Mutating a nanobody against a DUF1878 family protein

The target is a DUF1878 family protein from Spirochaetaceae, and the sequence used here may be one domain of it. The site is a largely helical surface with a short loop at one edge, mixing acidic, polar and hydrophobic side chains. All structures and changes in binding described here come from computation, not from experiment.

Target sequence: MTDKKRLFIKILKVELEETREDTLLLIEIYKSRYTNREIRQYVQLENEALLEREMHCLDKMVPELEKFPIDEYEDKDSFIQGLSVFLKSFVEENQFPKAVFLLAERKIQKVVKYIY

Starting nanobody sequence: QVQLVETGGGLVQTGGSLRLSCKASGRTNYIIFTGWFRQAPGKERDFVAKIGGIYDTTTYADSVKGRFTISRDNASNMVYLLMNNLKPEDTAVYYCAALVRVRGNTGRAEAYNYWGQGTQVTVSS

The predicted pose of the binder on its target:
Amino acid sequence: MTDKKRLFIKILKVELEETREDTLLLIEIYKSRYTNREIRQYVQLENEALLEREMHCLDKMVPELEKFPIDEYEDKDSFIQGLSVFLKSFVEENQFPKAVFLLAERKIQKVVKYIY
Amino acid sequence: QVQLVETGGGLVQTGGSLRLSCKASGRTNYIIFTGWFRQAPGKERDFVAKIGGIYDTTTYADSVKGRFTISRDNASNMVYLLMNNLKPEDTAVYYCAALVRVRGNTGRAEAYNYWGQGTQVTVSS
Repeated sequence: MTDKKRLFIKILKVELEETREDTLLLIEIYKSRYTNREIRQYVQLENEALLEREMHCLDKMVPELEKFPIDEYEDKDSFIQGLSVFLKSFVEENQFPKAVFLLAERKIQKVVKYIY
Repeated sequence: QVQLVETGGGLVQTGGSLRLSCKASGRTNYIIFTGWFRQAPGKERDFVAKIGGIYDTTTYADSVKGRFTISRDNASNMVYLLMNNLKPEDTAVYYCAALVRVRGNTGRAEAYNYWGQGTQVTVSS
């Protein structure tokens, strides 16, 4: 197996962890906007609940990448297709929102451009 | 738990065109590649083309490059094989296949887990 595939997974984990941290910051922004009377409590609480759900899903997804069998893939195309199917299947099997896979897929494409 | 149904086969004259369709149903989110294979009488199944399940990366056998085009419509779970400039040697039963777990060479029939029933393509001289 090439070092590029291992590096890909390592960078993807970092990207997903950054997305999680950005989600936490956005939650704090909604809290601040409510405190500053810029939005109603209903708006703050509804958006916070959505963001916490996404964060929970990302928390489960990052360790799941350790289970991805990188050694079974012979080339770049099969690796990227297989990784994307792996994460899509994980999201669907756990009944996570489709948006979680779309976030992860965006990060996969970012890392593809960086490494390949 | 993936079902594949081919349509679009038939009789066509040399130089003609035909479009095969493959409808996937069931657990289609597990499909890594969808492929077309063909089998002439007395021969083994030969690779024709494949397309990725997530990304539209395509691969063709040398014998069909420039004449055949594989494409996918995710909204309908359809994969198409457009065959132009058909020759008598293209005569075969064409099979749609789905690969849900990579195991060796993805251009070989042995790697594919689910198969359709096949559709006959006959190219007359």

Residues are numbered sequentially along each chain, with no antibody numbering scheme. The nanobody's CDR1 lies along the target helix running from D77 to E93, CDR2 spans that helix and another bearing E105 and Q109, and CDR3 sits by target E72, Y73 and E74. Each design is made from the best one so far, called the reference, and compared with it. Mutations are always in the nanobody.

The first design carries R101K in CDR3, where the arginine forms a salt bridge with target E72. Computed binding goes up, and this design becomes the reference. The lysine keeps the positive charge but has no lasting contact with the target. The salt bridge appears dispensable, though the contacts do not explain the gain.

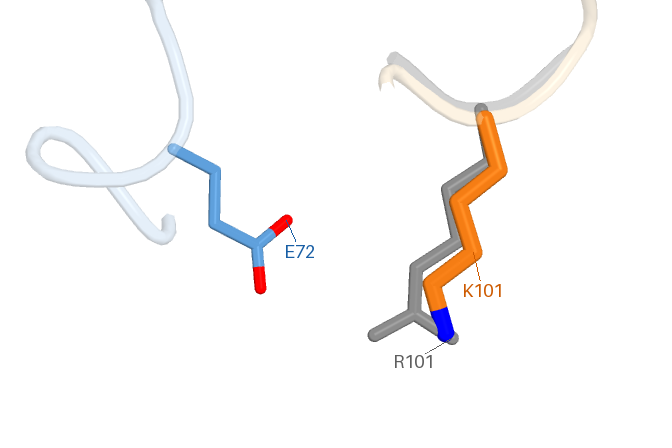
R101K is shown with target E72; in the close-ups, the old side chain is gray, the new one orange and the target's residues blue. Each close-up shows one of several predicted models, with close polar atoms joined by dashes; the discussion ignores those that don't recur across predictions.

F33L changes a CDR1 phenylalanine that rests against target S78 and Q81. The mutation is predicted to weaken binding greatly, and the nanobody can no longer be placed with confidence. Leucine is hydrophobic too, so the likely loss is the broad, flat face of the aromatic ring.

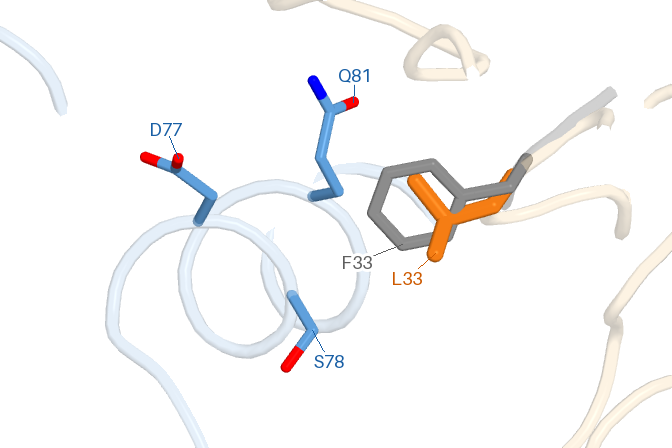
F33L is shown with target D77, S78 and Q81.

In CDR2, T57D replaces a threonine that touches target D77 and hydrogen-bonds to it. Predicted affinity is much lower. The aspartate gains a hydrogen bond to target Q81, and nanobody R27 forms a salt bridge with target E93, but the new negative charge sits close to D77. Repulsion may outweigh those gains in this particular design.

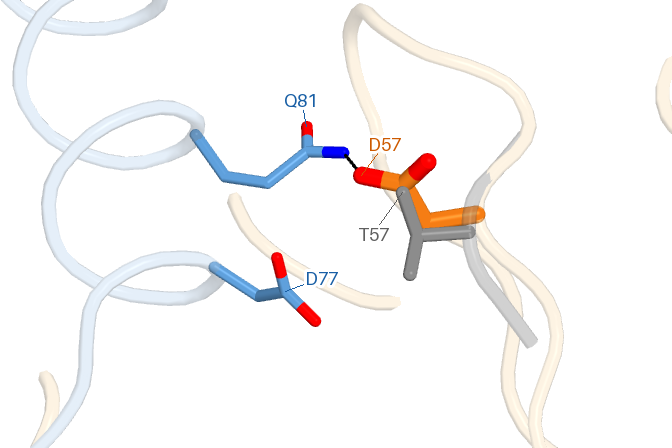
T57D is shown with target D77 and Q81.

I54F alters a CDR2 isoleucine whose side chain lies on target S84 and V85 while its backbone hydrogen-bonds to Q81. This is expected to reduce affinity sharply. No reliable arrangement of the complex emerges, perhaps because the larger, rigid ring cannot fit where isoleucine meets the helix.

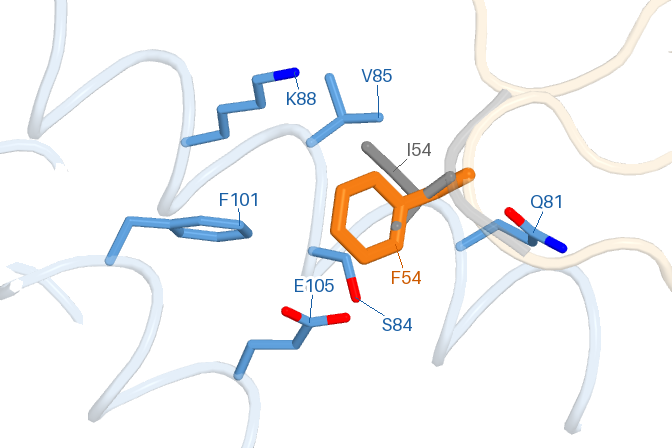
I54F is shown with target residues including Q81, S84 and V85.

The next design is Y55P. This CDR2 tyrosine nestles against target I80, Q81, S84, E105 and Q109, hydrogen-bonding to the last three and, through its backbone, to Q81. The change is predicted to be strongly deleterious and leaves the binding position uncertain. Proline lacks the ring, the hydroxyl and the backbone NH, and it restricts the loop's shape, any of which could contribute.

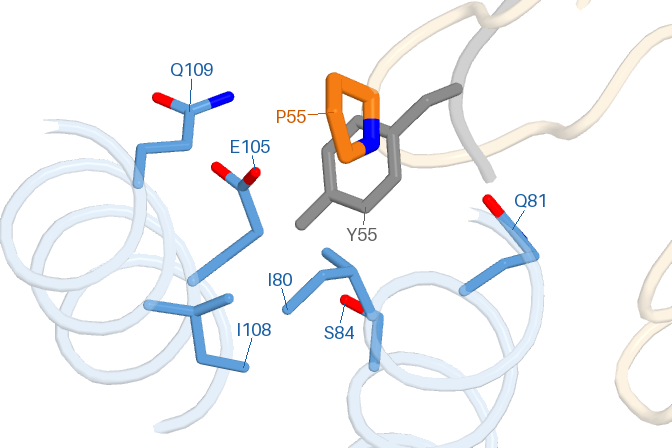
Y55P is shown with target I80, Q81, S84, E105, I108 and Q109.

Y55V puts a small, branched side chain in place of the same tyrosine spanning the two helices. Computed binding goes down steeply. Valine retains the backbone hydrogen bond and contact with target Q81, but the contacts with I80, S84, E105 and Q109 disappear. This suggests that the tyrosine's reach and polar tip matter beyond what its backbone provides.

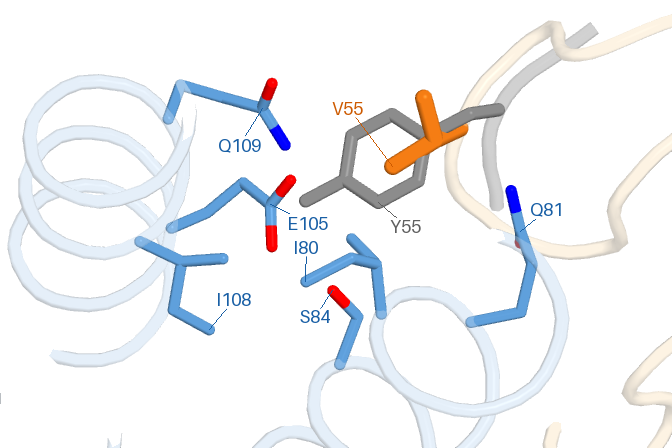
Y55V is shown with target I80, Q81, S84, E105, I108 and Q109.

With Y55E, the tyrosine and its hydrogen bonds to target S84, E105 and Q109 are exchanged for a flexible, acidic side chain. Predicted affinity is far lower, and the modelled complex is unreliable. Glutamate offers no aromatic surface and would probably bring negative charge near target E105.

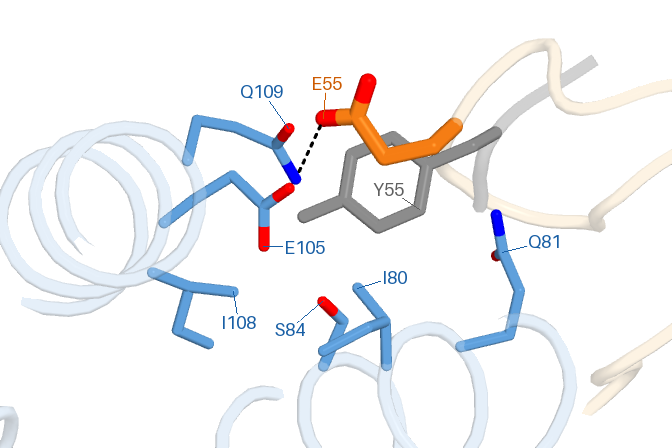
Y55E is shown with target I80, Q81, S84, E105, I108 and Q109.

N29Q, G53S and G104N arrive together, one in each CDR. N29 touches and hydrogen-bonds to target E92, the G53 backbone bonds to Q81, and G104 grazes E74. The combination is predicted to weaken binding. Q29 loses the hydrogen bond and only brushes target V85, S89 and E92, S53 keeps the backbone bond, and N104 has no persistent contact. The lost bond to E92 is a plausible cause, but the three effects cannot be separated.

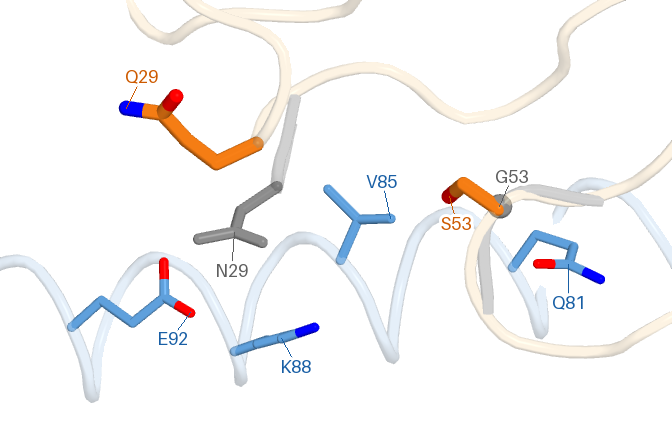
N29Q and G53S are shown with target Q81, V85, K88 and E92.

Another design combines I32V, Y55D and G104S. I32 in CDR1 covers target Q81, G82 and V85, Y55 links the two helices, and G104 lightly meets E74. Computed binding goes down by a wide margin, with no trustworthy placement of the nanobody. Given the single mutations at position 55, losing the tyrosine could be enough, although the other two changes may contribute.

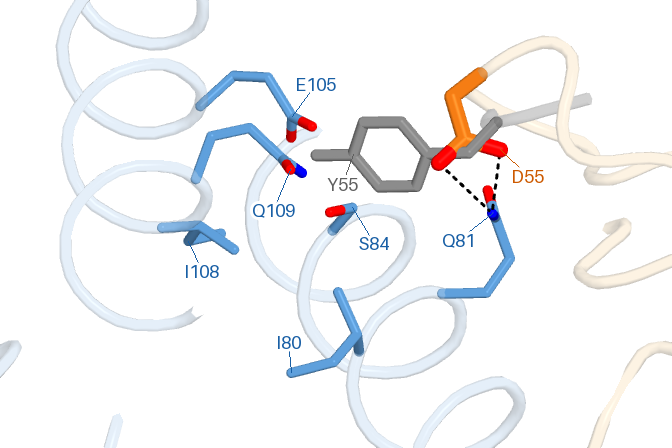
Y55D is shown with target I80, Q81, S84, E105, I108 and Q109.

N29R introduces a long, positive side chain where asparagine hydrogen-bonds to target E92. It is expected to reduce affinity severely, and how the nanobody sits becomes unclear. A nearby acid is thus no guarantee that arginine will fit. Since the earlier design containing glutamine also fared poorly, this position may prefer a short side chain.

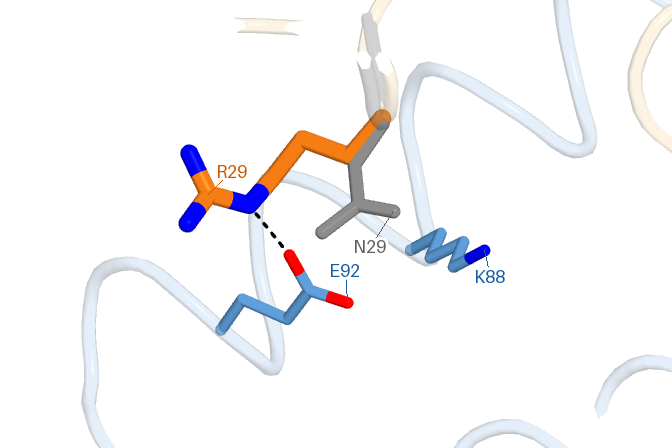
N29R is shown with target K88 and E92.

The next design joins Y30F, G53S and T57D. Y30 in CDR1 leans on target S89 and E93 and hydrogen-bonds to E93, the G53 backbone bonds to Q81, and T57 bonds to D77. Together they are predicted to be beneficial, and all three join R101K in the new reference. F30 keeps the packing without the hydrogen bond, S53 keeps the backbone bond, and D57 again bonds to Q81 while lying near D77. Target E93 now takes a salt bridge from nanobody R27 and a hydrogen bond from N29.

Removing the tyrosine hydroxyl may leave E93 freer for these partners, but Y30F is not tested alone and cannot take the credit. The R27 salt bridge also appeared with T57D by itself, so it is not a sufficient explanation. The effect of D57 seems to depend on the surrounding sequence.

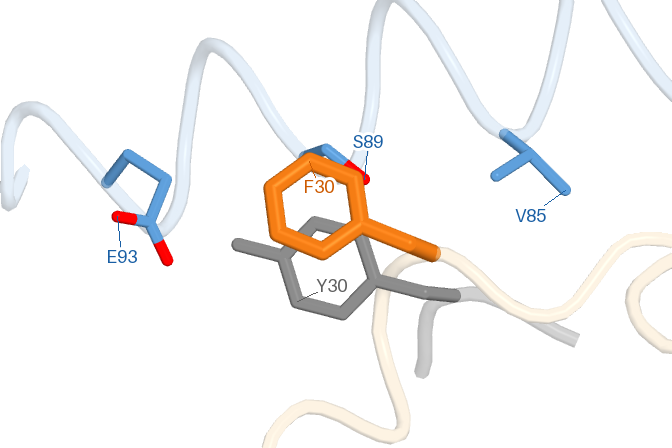
Y30F is shown with target V85, S89 and E93.

R27Y replaces the CDR1 arginine now paired with target E93. Predicted affinity is much lower. The tyrosine finds no stable contact, and the hydrogen bond from nanobody N29 to E93 vanishes as well. The salt bridge may help hold this part of the loop against the helix.

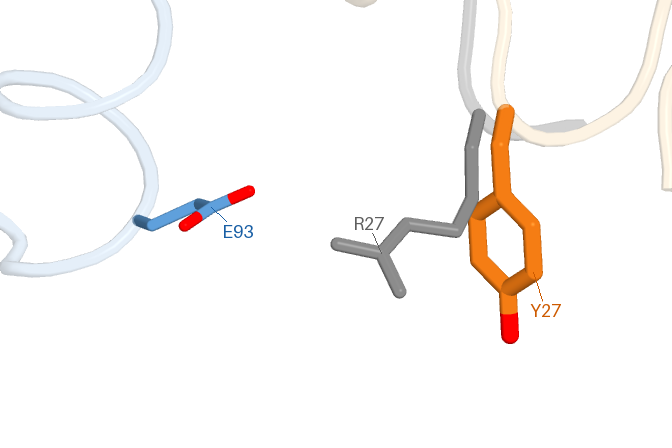
R27Y is shown with target E93.

F33V, R103H and T106K are then made together. F33 lies against target S78 and Q81, while in CDR3, R103 skims E72 and T106 skims S78. The set is predicted to weaken binding greatly, and it yields no dependable model of the complex. Loss of the ring at 33 would fit the F33L result, but the CDR3 mutations could also be responsible.

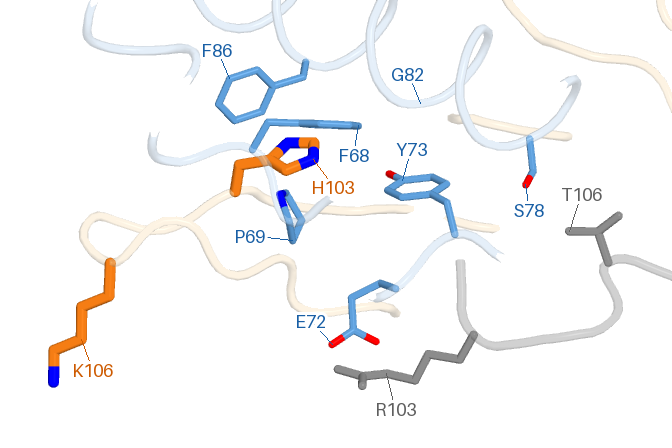
R103H and T106K are shown with the variant laid onto the earlier design's pose, near target residues including E72, Y73 and S78.

R27E reverses the charge of the arginine that bridges to target E93. Computed binding goes down sharply, and the nanobody's position is left in doubt. An attractive pair would become a repulsive one, which together with R27Y suggests that positive charge is valuable here.

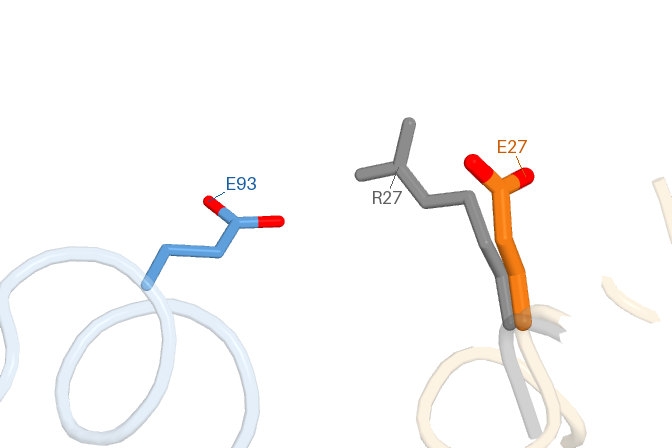
R27E is shown with target E93.

In CDR3, V102H changes a valine that sits against target Y73. The mutation is expected to reduce affinity. Histidine touches E72, Y73 and E74 and hydrogen-bonds to the E72 backbone, so the contacts alone do not account for the decline. One possibility is that partly burying a polar ring costs more than the new bond returns.

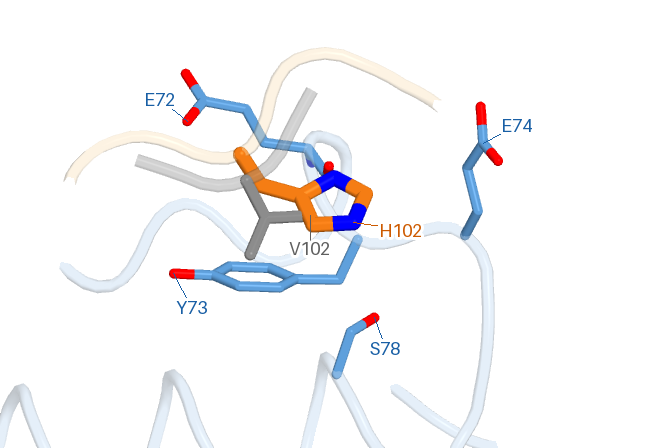
V102H is shown with target E72, Y73, E74 and S78.

I32H swaps the isoleucine lying over target Q81, G82 and V85 for a polar ring. This is predicted to be highly deleterious, and no convincing bound arrangement is found. Having no side chain, G82 leaves a shallow hollow beside V85 that probably suits an aliphatic residue better than histidine.

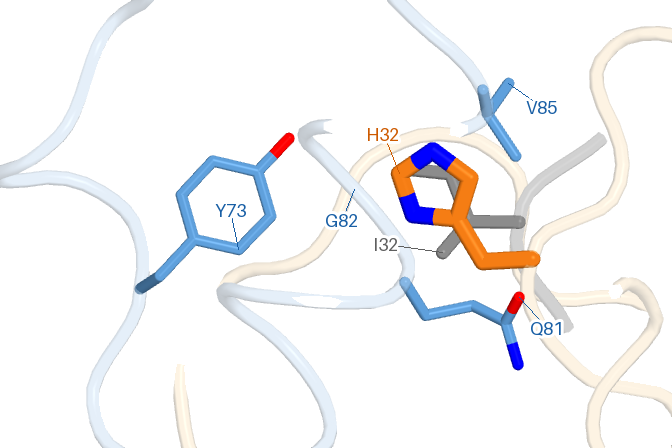
I32H is shown with target Y73, Q81, G82 and V85.

T106I makes a CDR3 threonine larger and nonpolar, at a position with only glancing contact to target S78. Predicted affinity is far lower, and the complex cannot be modelled with confidence. So slight a contact does not explain the drop; the threonine may instead support the shape of CDR3.

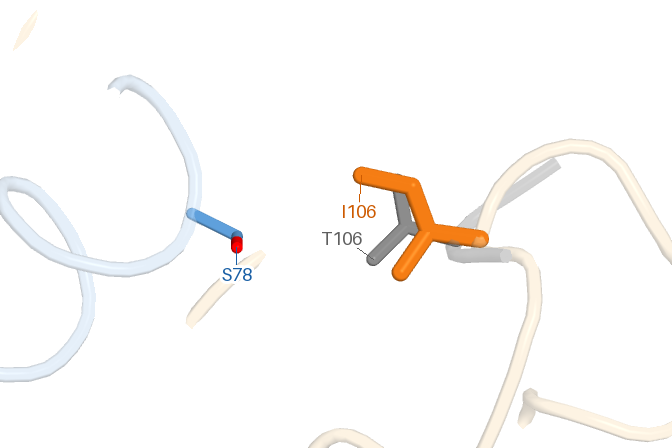
T106I is shown with target S78.

F33Y adds a hydroxyl to the ring resting on target S78 and Q81. It is predicted to strengthen binding and is carried into the reference. Tyrosine touches the same residues, with no new hydrogen bond to the target to explain the gain. It preserves the ring that leucine and valine lack, and its polar tip may suit these polar surroundings.

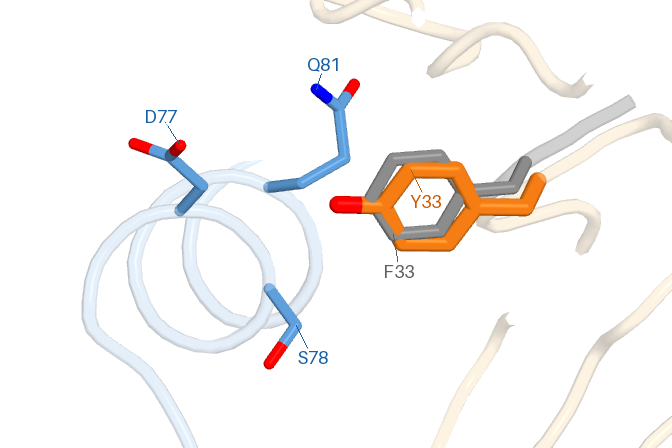
F33Y is shown with target D77, S78 and Q81.

This last design is the best overall, carrying Y30F, F33Y, G53S, T57D and R101K. Its predicted affinity is much higher than that of the starting nanobody, and its interface is modelled with moderate confidence. In it, CDR3 also makes backbone hydrogen bonds, from G104 to target E72 and from N105 to target E74.

Final nanobody sequence: QVQLVETGGGLVQTGGSLRLSCKASGRTNFIIYTGWFRQAPGKERDFVAKIGSIYDDTTYADSVKGRFTISRDNASNMVYLLMNNLKPEDTAVYYCAALVKVRGNTGRAEAYNYWGQGTQVTVSS

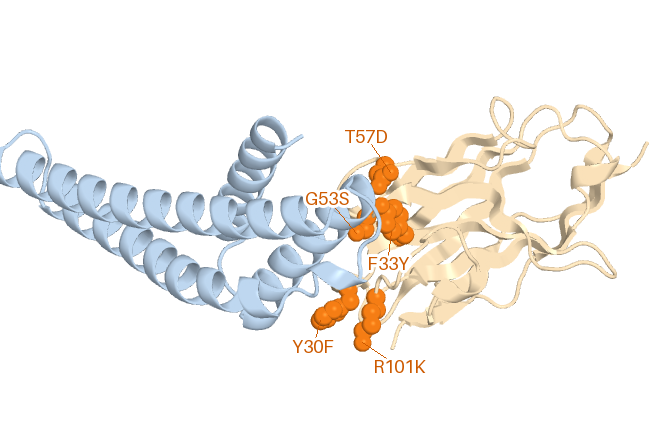
The whole final complex is shown with the target in pale blue, the nanobody in pale orange and the side chains that differ from the start as orange spheres.

For this target, the predictions favor a binder that follows the helix around target Q81 closely. On the nanobody, that means isoleucines at 32 and 54 against target V85, an aromatic ring at 33, preferably tyrosine, over S78 and Q81, and backbone hydrogen bonds from CDR2 to Q81. Tyrosine at 55 reaches across to target E105 and Q109, and no replacement tried is tolerated. Near target E93, the favored residues are arginine at 27, a short asparagine at 29 and a ring at 30. In CDR3, the predictions favor lysine over arginine at 101, valine at 102 and threonine at 106.

They argue against losing the aromatic rings at 33 and 55, putting rings at 32 or 54, removing the positive charge at 27, or lengthening residue 29. Aspartate at 57, beside target D77, is favored only in combination with F30 and S53. Added contacts are an unreliable guide on this surface, where the predicted gains come from designs that preserve the central packing.